# Mutating a minibinder against a histidine phosphatase

The target was a histidine phosphatase family protein from Bacillota, possibly a single domain of it, and the binder was a 65-residue minibinder.

Target sequence: MKLFVVRHGETEANLAKRYLGHSDSPLTEAGTTQVRHVATRLKTEGITGIYSSDLARSIASASFLSRNIGIPVIKDSRLRELDFGVFDFMTYVEALNAYPQEVRSWYDDWEHSFPPQGESLSALQQRVHSFLSMLVRKNHKVVALYTHGGVCDLLLSEASGRSFVASQSRPGQCFELLLLPTCQGWQLHSY

Starting binder: RKVDKEELRKEFEKFAEKNPGASPEELHLAIPDLAEEVAEKYGFDDTEEVAEFFRILLYGLNPPS

Here is the predicted structure of the unmutated complex.
């Protein structure tokens, strides 16, 4: 199965360099342009399924492709951004000032630590893997996935073998992955 | 000397403040040279650990959404 993975378009929170988990932020004009261009590029790729995070910024981004090819968007909460808990809608400096020990602990063990009331990278990985385990059993050859930076960076990291923090995606980025079924589940490869 | 993450945080913050117009990509590309400079300055024994922690800090300054 070929995956076109799309990080939603630029939001106002991205311009302000704010953590944005489950809180909402509208697409900027540039963000809308980014995802409109992606939708035009993907129109001829033979996509038969569109999956999106159920967060508004991801649904809004996916709507351009859905309109272009006449395929409904299937929402799945397993594609949500990392839950940043109390850091949600804060900048790094604001979070460090309000929660200095929690920010330090989080950065000391990025994989297993988590923002207060949030989730770890390991928890995000588990729900994304659950989604891929469901998706690999679907009868699709080409699928578009609309999701968020944390999910994109995880998938790029797993496909390349590079560290999570070395695999940072950009708003409106679209990249291709190969999801192959195996006897034990699936494998993820870069194209 | 073992890596001290508080000293690394302060050094990265100074670096980011001196480069306010730099894109995240430009900062990312600068990390290997910055990590070498800082590891030498403080006598840290693991330059790659310094670089990886700077990548974590850069990721936090440009948080996903």
């Amino acid at each position: 199965m070929k995956l076109f993975v799309v990080r939603h378009g630029e939001t106002e929170a991205n311009l302000a360099k704010r953590y944005l988990g489950h809180s909402d932020s509208p697409l900027t004009e540039a963000g809308t342009t980014q995802v409109r261009h992606v939708a035009t590029r993907l129109k001829t790729e033979g996509i038969t399924g569109i999956y999106s995070s159920d967060l508004a910024r991801s649904i809004a981004s996916a709507s351009f492709l859905s309109r272009n090819i006449g395929i409904p968007v299937i929402k799945d909460s397993r594609l949500r951004e990392l839950d940043f808990g109390v850091f949600d809608f804060m900048t790094y400096v604001e979070a460090l000032n309000a929660y200095p020990q929690e920010v330090r602990s989080w950065y000391d063990d990025w994989e297993h630590s988590f923002p207060p009331q949030g989730e770890s990278l390991s928890a995000l990985q588990q729900r994304v893997h659950s989604f891929l385990s469901m998706l690999v059993r679907k009868n699709h050859k080409v699928v578009a996935l609309y999701t968020h930076g944390g999910v994109c960076d995880l998938l790029l990291s797993e496909a390349s073998g590079r560290s999570f923090v070395a695999s940072q995606s950009r708003p409106g980025q679209c990249f291709e992955l190969l999801l192959l079924p195996t006897c034990q589940g699936w494998q993820l490869h870069s194209y | 000397r073992k890596v001290d993450k508080e000293e690394l945080r302060k050094e990265f913050e100074k670096f980011a403040e001196k480069n306010p117009g730099a894109s995240p990509e430009e900062l990312h590309l600068a990390i290997p040279d910055l990590a070498e400079e800082v590891a030498e300055k403080y006598g840290f024994d693991d330059t790659e650990e310094v670089a990886e922690f700077f990548r974590i800090l850069l990721y936090g300054l440009n948080p996903p959404s």

The starting design sat mainly on its third helix, where I56, L57, Y59 and L61 lay against a largely hydrophobic target surface including Y92, Y107, W110, F164 and V165. Its tail reached into a polar pocket, with the terminal S65 hydrogen bonding to target H8, N14, R57, E81 and H148. From the first helix, K5 and E6 formed salt bridges with target D108 and R104.

All structures were modelled, and whether a mutation strengthened, weakened or maintained binding was computed rather than measured. Each step was built on, and compared with, the best design so far, called the current lead.

## Step 1: Y59->F

Binder Y59 packed against target W110, F164, V165 and Q168 and hydrogen bonded to D153. With phenylalanine, predicted binding was unchanged, and the starting design stayed. The ring kept only target W110 and F164, so the hydroxyl's bond apparently added little net benefit.

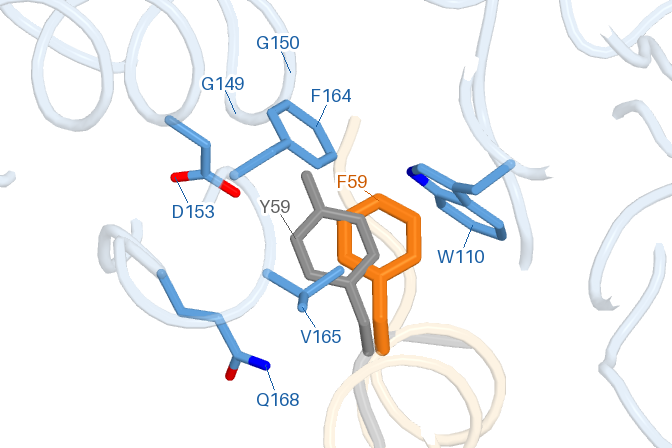
Y59->F near target W110, D153 and F164, with the old side chain gray, the new one orange and target residues blue. Here and below, any dashes link polar atoms that lie close in one sampled model; the text goes by what most predictions agree on, which may be fewer bonds.

## Step 2: I56->H

Binder I56 rested on target Y107, W110 and V165. The mutation was predicted to be harmless but was not kept. Histidine hydrogen bonded to target W110 and the Y107 backbone, perhaps offsetting the loss of a hydrophobic side chain.

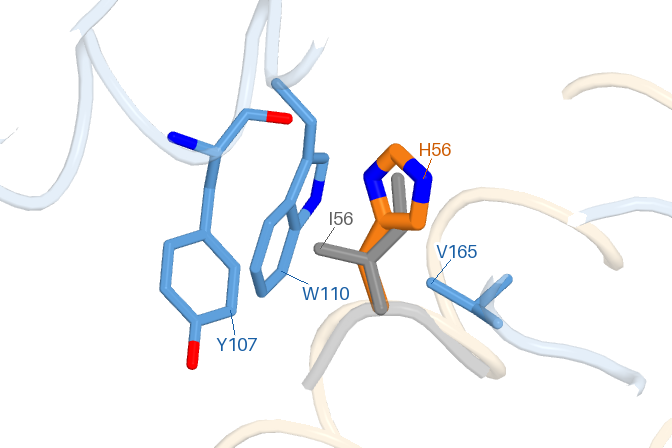
I56->H beside target Y107, W110 and V165.

## Step 3: G60->M

Binder G60, in the third helix, only grazed target Y19, Y92 and Y107. Methionine improved predicted binding, and this design became the current lead. It packed among target Y92, W106, Y107 and W110, while its backbone bonded to Y19. A flexible, nonpolar chain probably filled space that glycine had left empty among the rings.

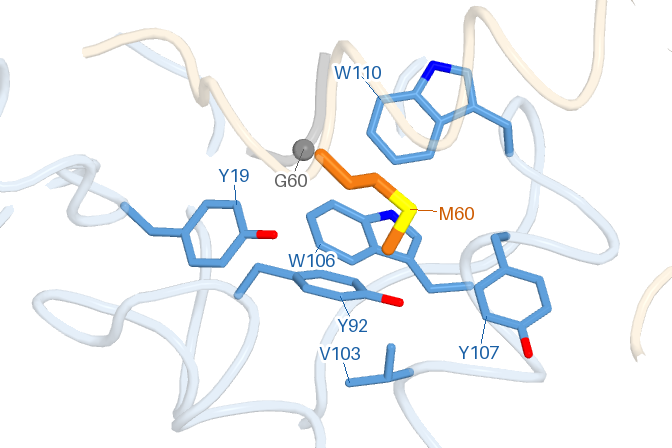
G60->M among target Y19, Y92, W106, Y107 and W110.

## Step 4: E6->D

Binder E6 formed a salt bridge with target R104. Shortening it left predicted binding unchanged, so glutamate stayed. Aspartate made the same bridge, suggesting that either length could reach.

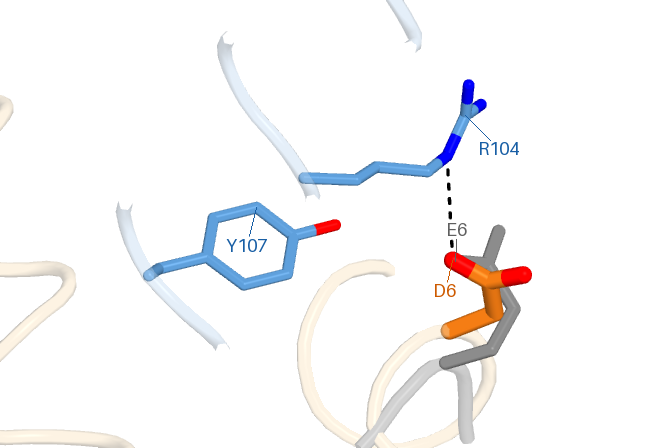
E6->D near target R104 and Y107.

## Step 5: K5->V

Binder K5 now lay against target D108 and hydrogen bonded to its backbone. The valine variant was a poorer predicted binder and was dropped. Valine touched target Y107 instead, and binder R9 lost a hydrogen bond to that tyrosine. A long, positive side chain likely suited the acidic D108 better.

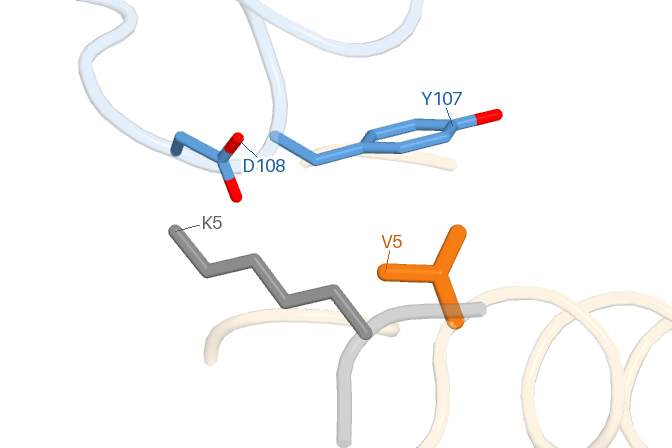
K5->V near target Y107 and D108.

## Step 6: R9->L and M60->Y

Binder R9 packed and hydrogen bonded with target Y107, though close to the like-charged R104; M60 sat among target Y92, W106, Y107 and W110. Predicted binding was sharply reduced, and both mutations were discarded. Leucine gave up the hydrogen bond. Tyrosine kept methionine's partners and bonded to the target W106 backbone, but binder Y59 lost touch with W110. Either the missing bond or crowding by a rigid ring could have been responsible.

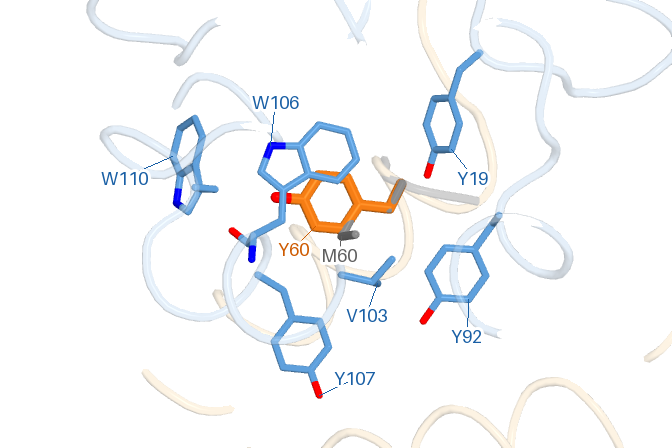
M60->Y among target Y19, Y92, W106, Y107 and W110.

## Step 7: R55->S

Binder R55 leaned on target V165 from the third helix. Serine was predicted to be harmless, and the current lead stood. It scarcely reached V165, and binder E52 lost its bond to target S163, so both contacts seemed dispensable.

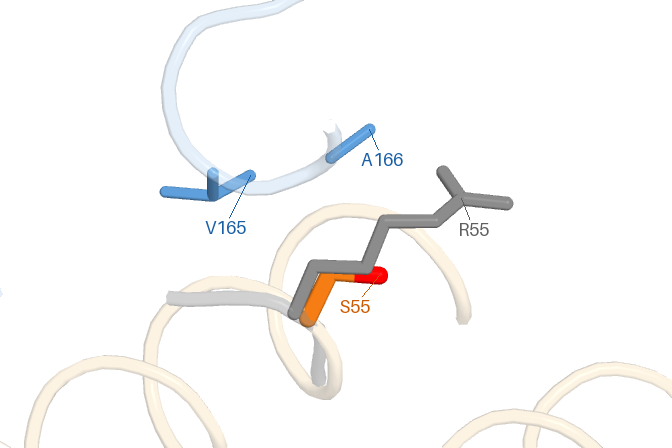
R55->S near target V165 and A166.

## Step 8: I56->L and Y59->W

Binder I56 touched target Y107, W110 and V165, while Y59 lay against W110, F164, V165 and Q168 and bonded to D153. The pair was predicted to boost binding and entered the current lead. Leucine kept isoleucine's partners. Tryptophan reached target F84 and W106 while retaining F164, Q168 and the D153 bond. Its larger ring plausibly filled the site better, although neither mutation was tested alone.

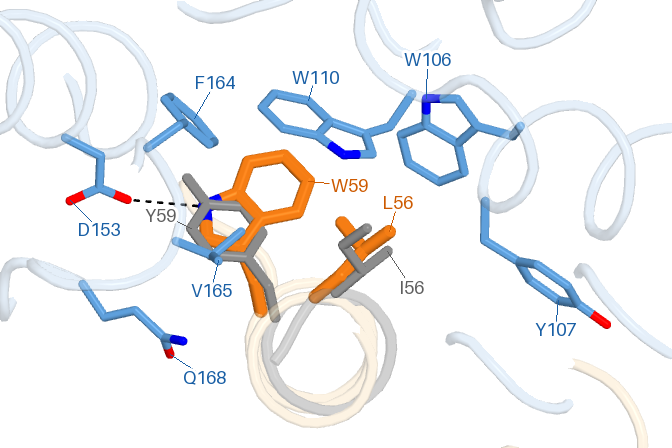
Y59->W and I56->L with target W106, Y107, W110, D153, F164 and V165.

## Step 9: H28->Y

Binder H28, in the second helix, touched target A166 and hydrogen bonded to its backbone. Predicted binding held steady, and histidine was retained. Tyrosine preserved that bond and also touched target Q168, suggesting that either polar ring could serve.

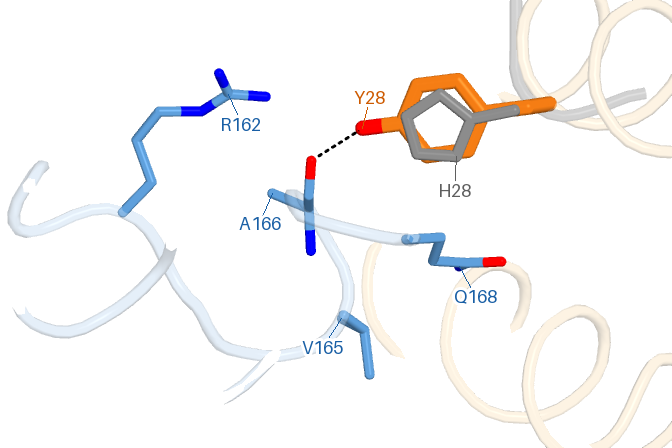
H28->Y near target V165, A166 and Q168.

## Step 10: L58->F

Binder L58, in the third helix, merely brushed target Q168. Phenylalanine made no difference to predicted binding and was not adopted. It packed against Q168, but a ring on a polar side chain probably gained little.

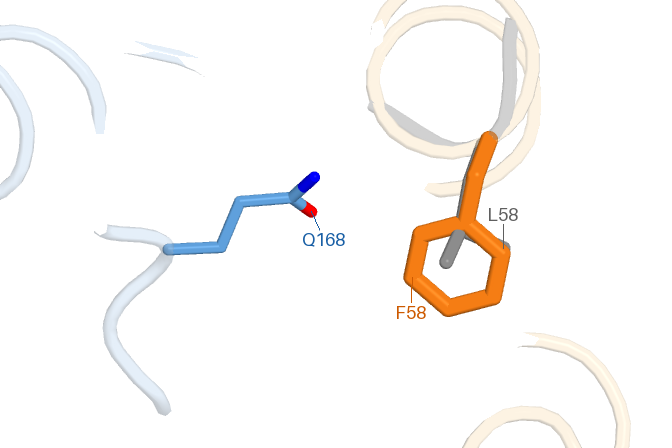
L58->F beside target Q168.

## Step 11: R55->Y and M60->G

Binder R55 touched target V165 and made a backbone bond to Q168; M60 packed against target Y92, W106 and Y107. The combination was predicted to diminish binding and was set aside. Tyrosine added contact with target A166, but glycine vacated the aromatic pocket, and binder W59 lost its bond to target D153. Since this reversed step 3, losing methionine was the likelier cause.

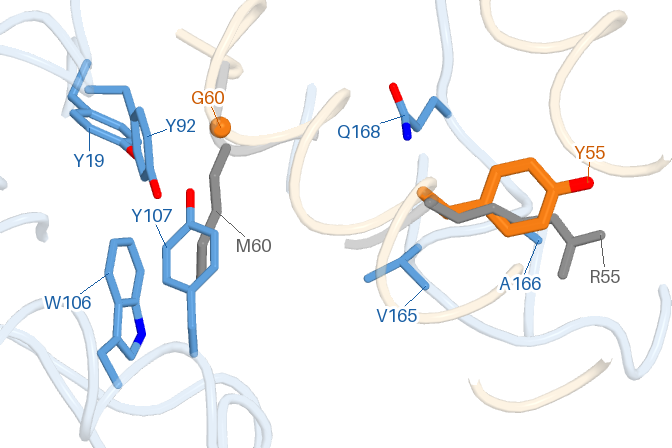
M60->G and R55->Y with target Y92, W106, Y107, V165 and A166.

## Step 12: E13->D

Binder E13, in the first helix, made only glancing contact with target Y92 and L96. Aspartate was predicted to be helpful and joined the current lead. It packed against Y92 and hydrogen bonded to it. The shorter chain seemingly placed the carboxylate better for the tyrosine.

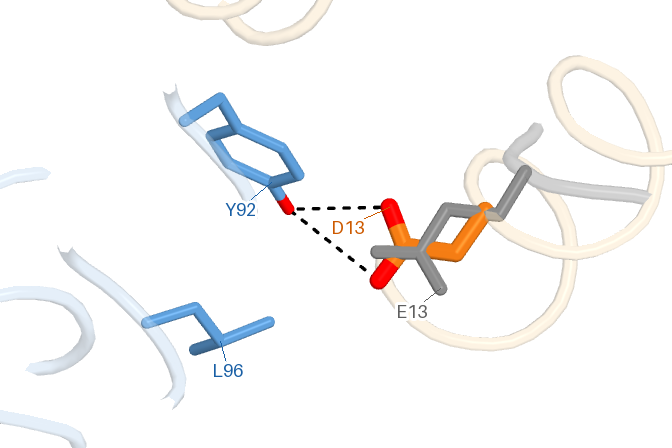
E13->D near target Y92 and L96.

## Step 13: H28->L and R55->Y

In this model binder H28 only skimmed target V165, A166 and Q168, and R55 rested on V165. Predicted binding was reduced, so the current lead stayed. Leucine packed against target Q168, and tyrosine against V165 and A166. Farther away, binder K5 exchanged its backbone bond to target D108 for a salt bridge, and R9 left target L96. These contacts did not clearly explain the decline.

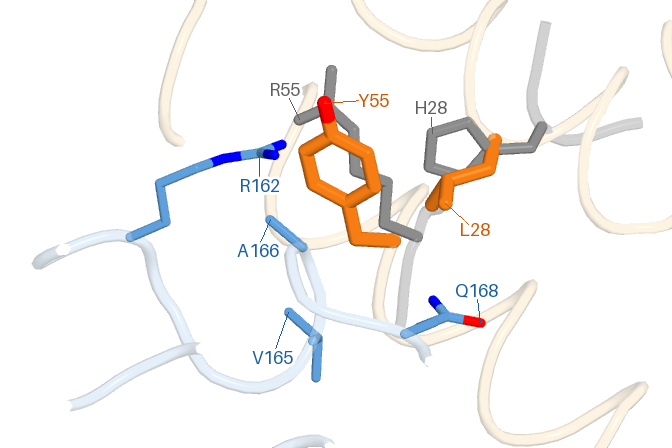
R55->Y and H28->L near target V165, A166 and Q168.

## Step 14: R55->Y and P63->A

Binder R55 touched target V165, and P63, in the tail, touched target K17 and Y19. Together the mutations left predicted binding unchanged and were not carried forward. Alanine added target R18 and Y55 made a backbone bond to Q168, while binder P64 lost target E81 and G149. Gains and losses may have cancelled.

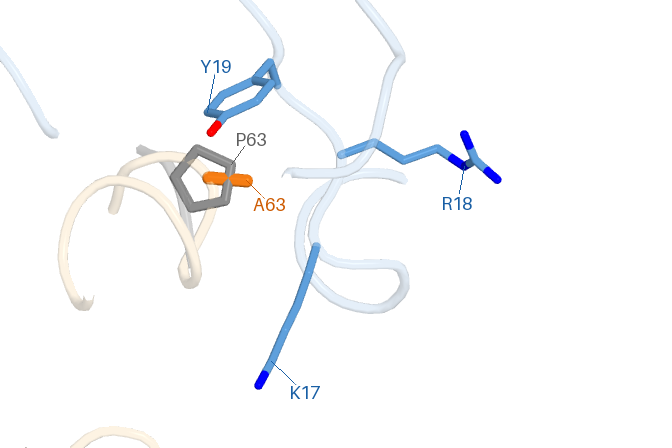
P63->A beside target K17, R18 and Y19.

## Step 15: L56->M and M60->F

Binder L56 lay on target Y107, W110 and V165, and M60 on Y92, W106 and Y107. This variant was a far poorer predicted binder and was rejected. Both replacements kept those partners, but the binder's first helix lost contacts, including the bond from D13 to target Y92. As in step 6, a ring at position 60 may have fitted badly, though it again came with another mutation.

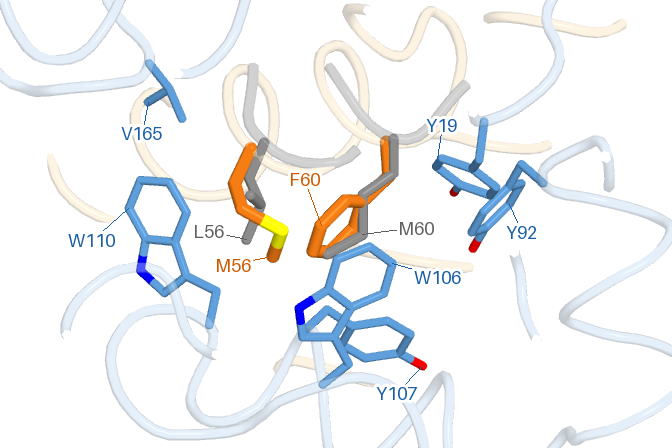
M60->F and L56->M among target Y92, W106, Y107, W110 and V165.

## Step 16: L61->Y and P63->A

Binder L61 packed against target Y92, and P63 against K17 and Y19. Predicted binding was improved, making this design the current lead. Tyrosine spanned target Y92 and K17, alanine added R18, and binder H28 again bonded to the target A166 backbone. Because P63->A had brought no net gain in step 14, the broader tyrosine was the likelier contributor, though it was never tested alone.

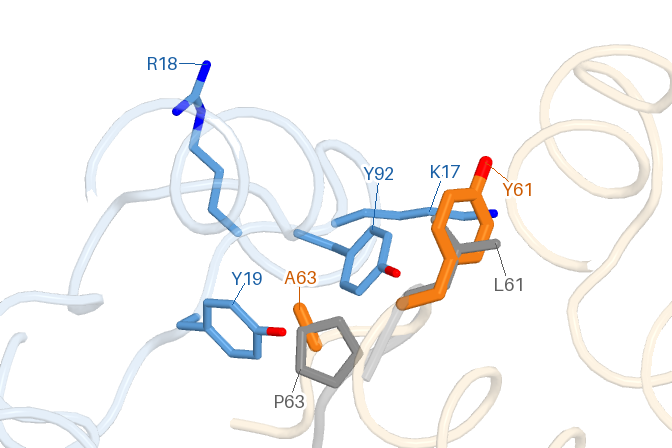
P63->A and L61->Y near target K17, R18, Y19 and Y92.

## Step 17: L56->Y and W59->F

Binder L56 touched target Y107, W110 and V165. W59 packed against target F84, W106, W110, F164, V165 and Q168 and bonded to D153. The pair was predicted to be harmful and was left out. Tyrosine lost target Y107, and phenylalanine kept only F164. Reduced packing was a plausible cause, but the two effects could not be separated.

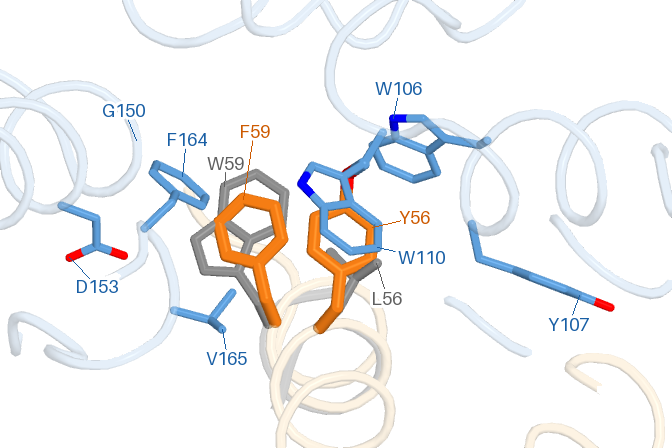
W59->F and L56->Y with target W106, Y107, W110, D153 and F164.

## Step 18: M60->R

Binder M60 packed against target W106 and Y107, its backbone bonded to Y19. Arginine was predicted to diminish binding severely, so methionine stayed. It kept these contacts and bonded to the target W106 backbone, but binder R9 and D13 lost their bonds to target Y107 and Y92. Burying a bulky, charged group among the rings probably cost more than the new bond repaid.

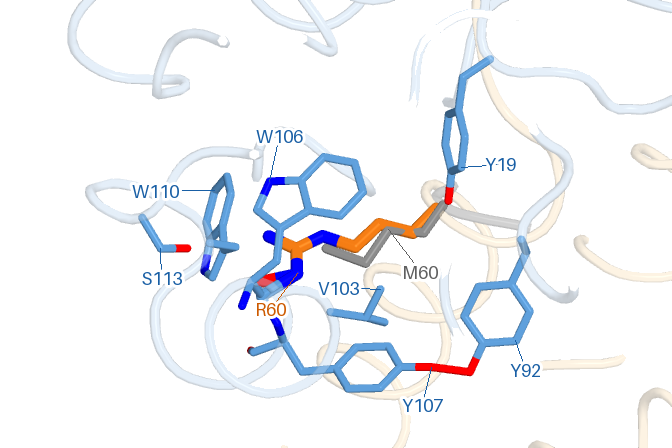
M60->R among target Y19, Y92, W106, Y107 and W110.

## The final design

The best design came from step 16 and carried E13->D, I56->L, Y59->W, G60->M, L61->Y and P63->A. It was a far better predicted binder than the start, and its interface was modelled with confidence.

Final binder: RKVDKEELRKEFDKFAEKNPGASPEELHLAIPDLAEEVAEKYGFDDTEEVAEFFRLLLWMYNAPS

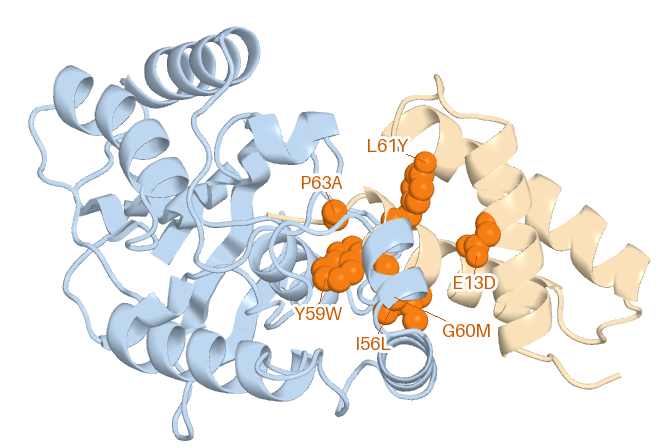
The final complex, with the target pale blue, the binder pale orange and the side chains that differ from the start as orange spheres.

## What this target wants from a binder

The predictions favored a hydrophobic third helix fitted to the target's aromatic surface. Binder position 60 did best with flexible, nonpolar methionine against target W106 and Y107. Glycine was poorer, arginine far poorer, and both paired variants with a ring there fared badly. Tryptophan at 59, packing broadly and bonding to target D153, was favored together with leucine at 56. Tyrosine at 61, spanning target K17 and Y92, was favored together with alanine at 63.

Around this core, the predictions favored lysine over valine at binder position 5, near target D108, and aspartate over glutamate at 13, near target Y92. Either acid served at 6, and the single mutations at 28, 55 and 58 made little difference, although some pairs involving 28 or 55 were poorer. Binder S65 stayed in the polar pocket, but its importance was never tested. Above all, the predictions argued against leaving position 60 empty, putting arginine or probably a rigid ring there, or expecting extra contacts alone to improve binding.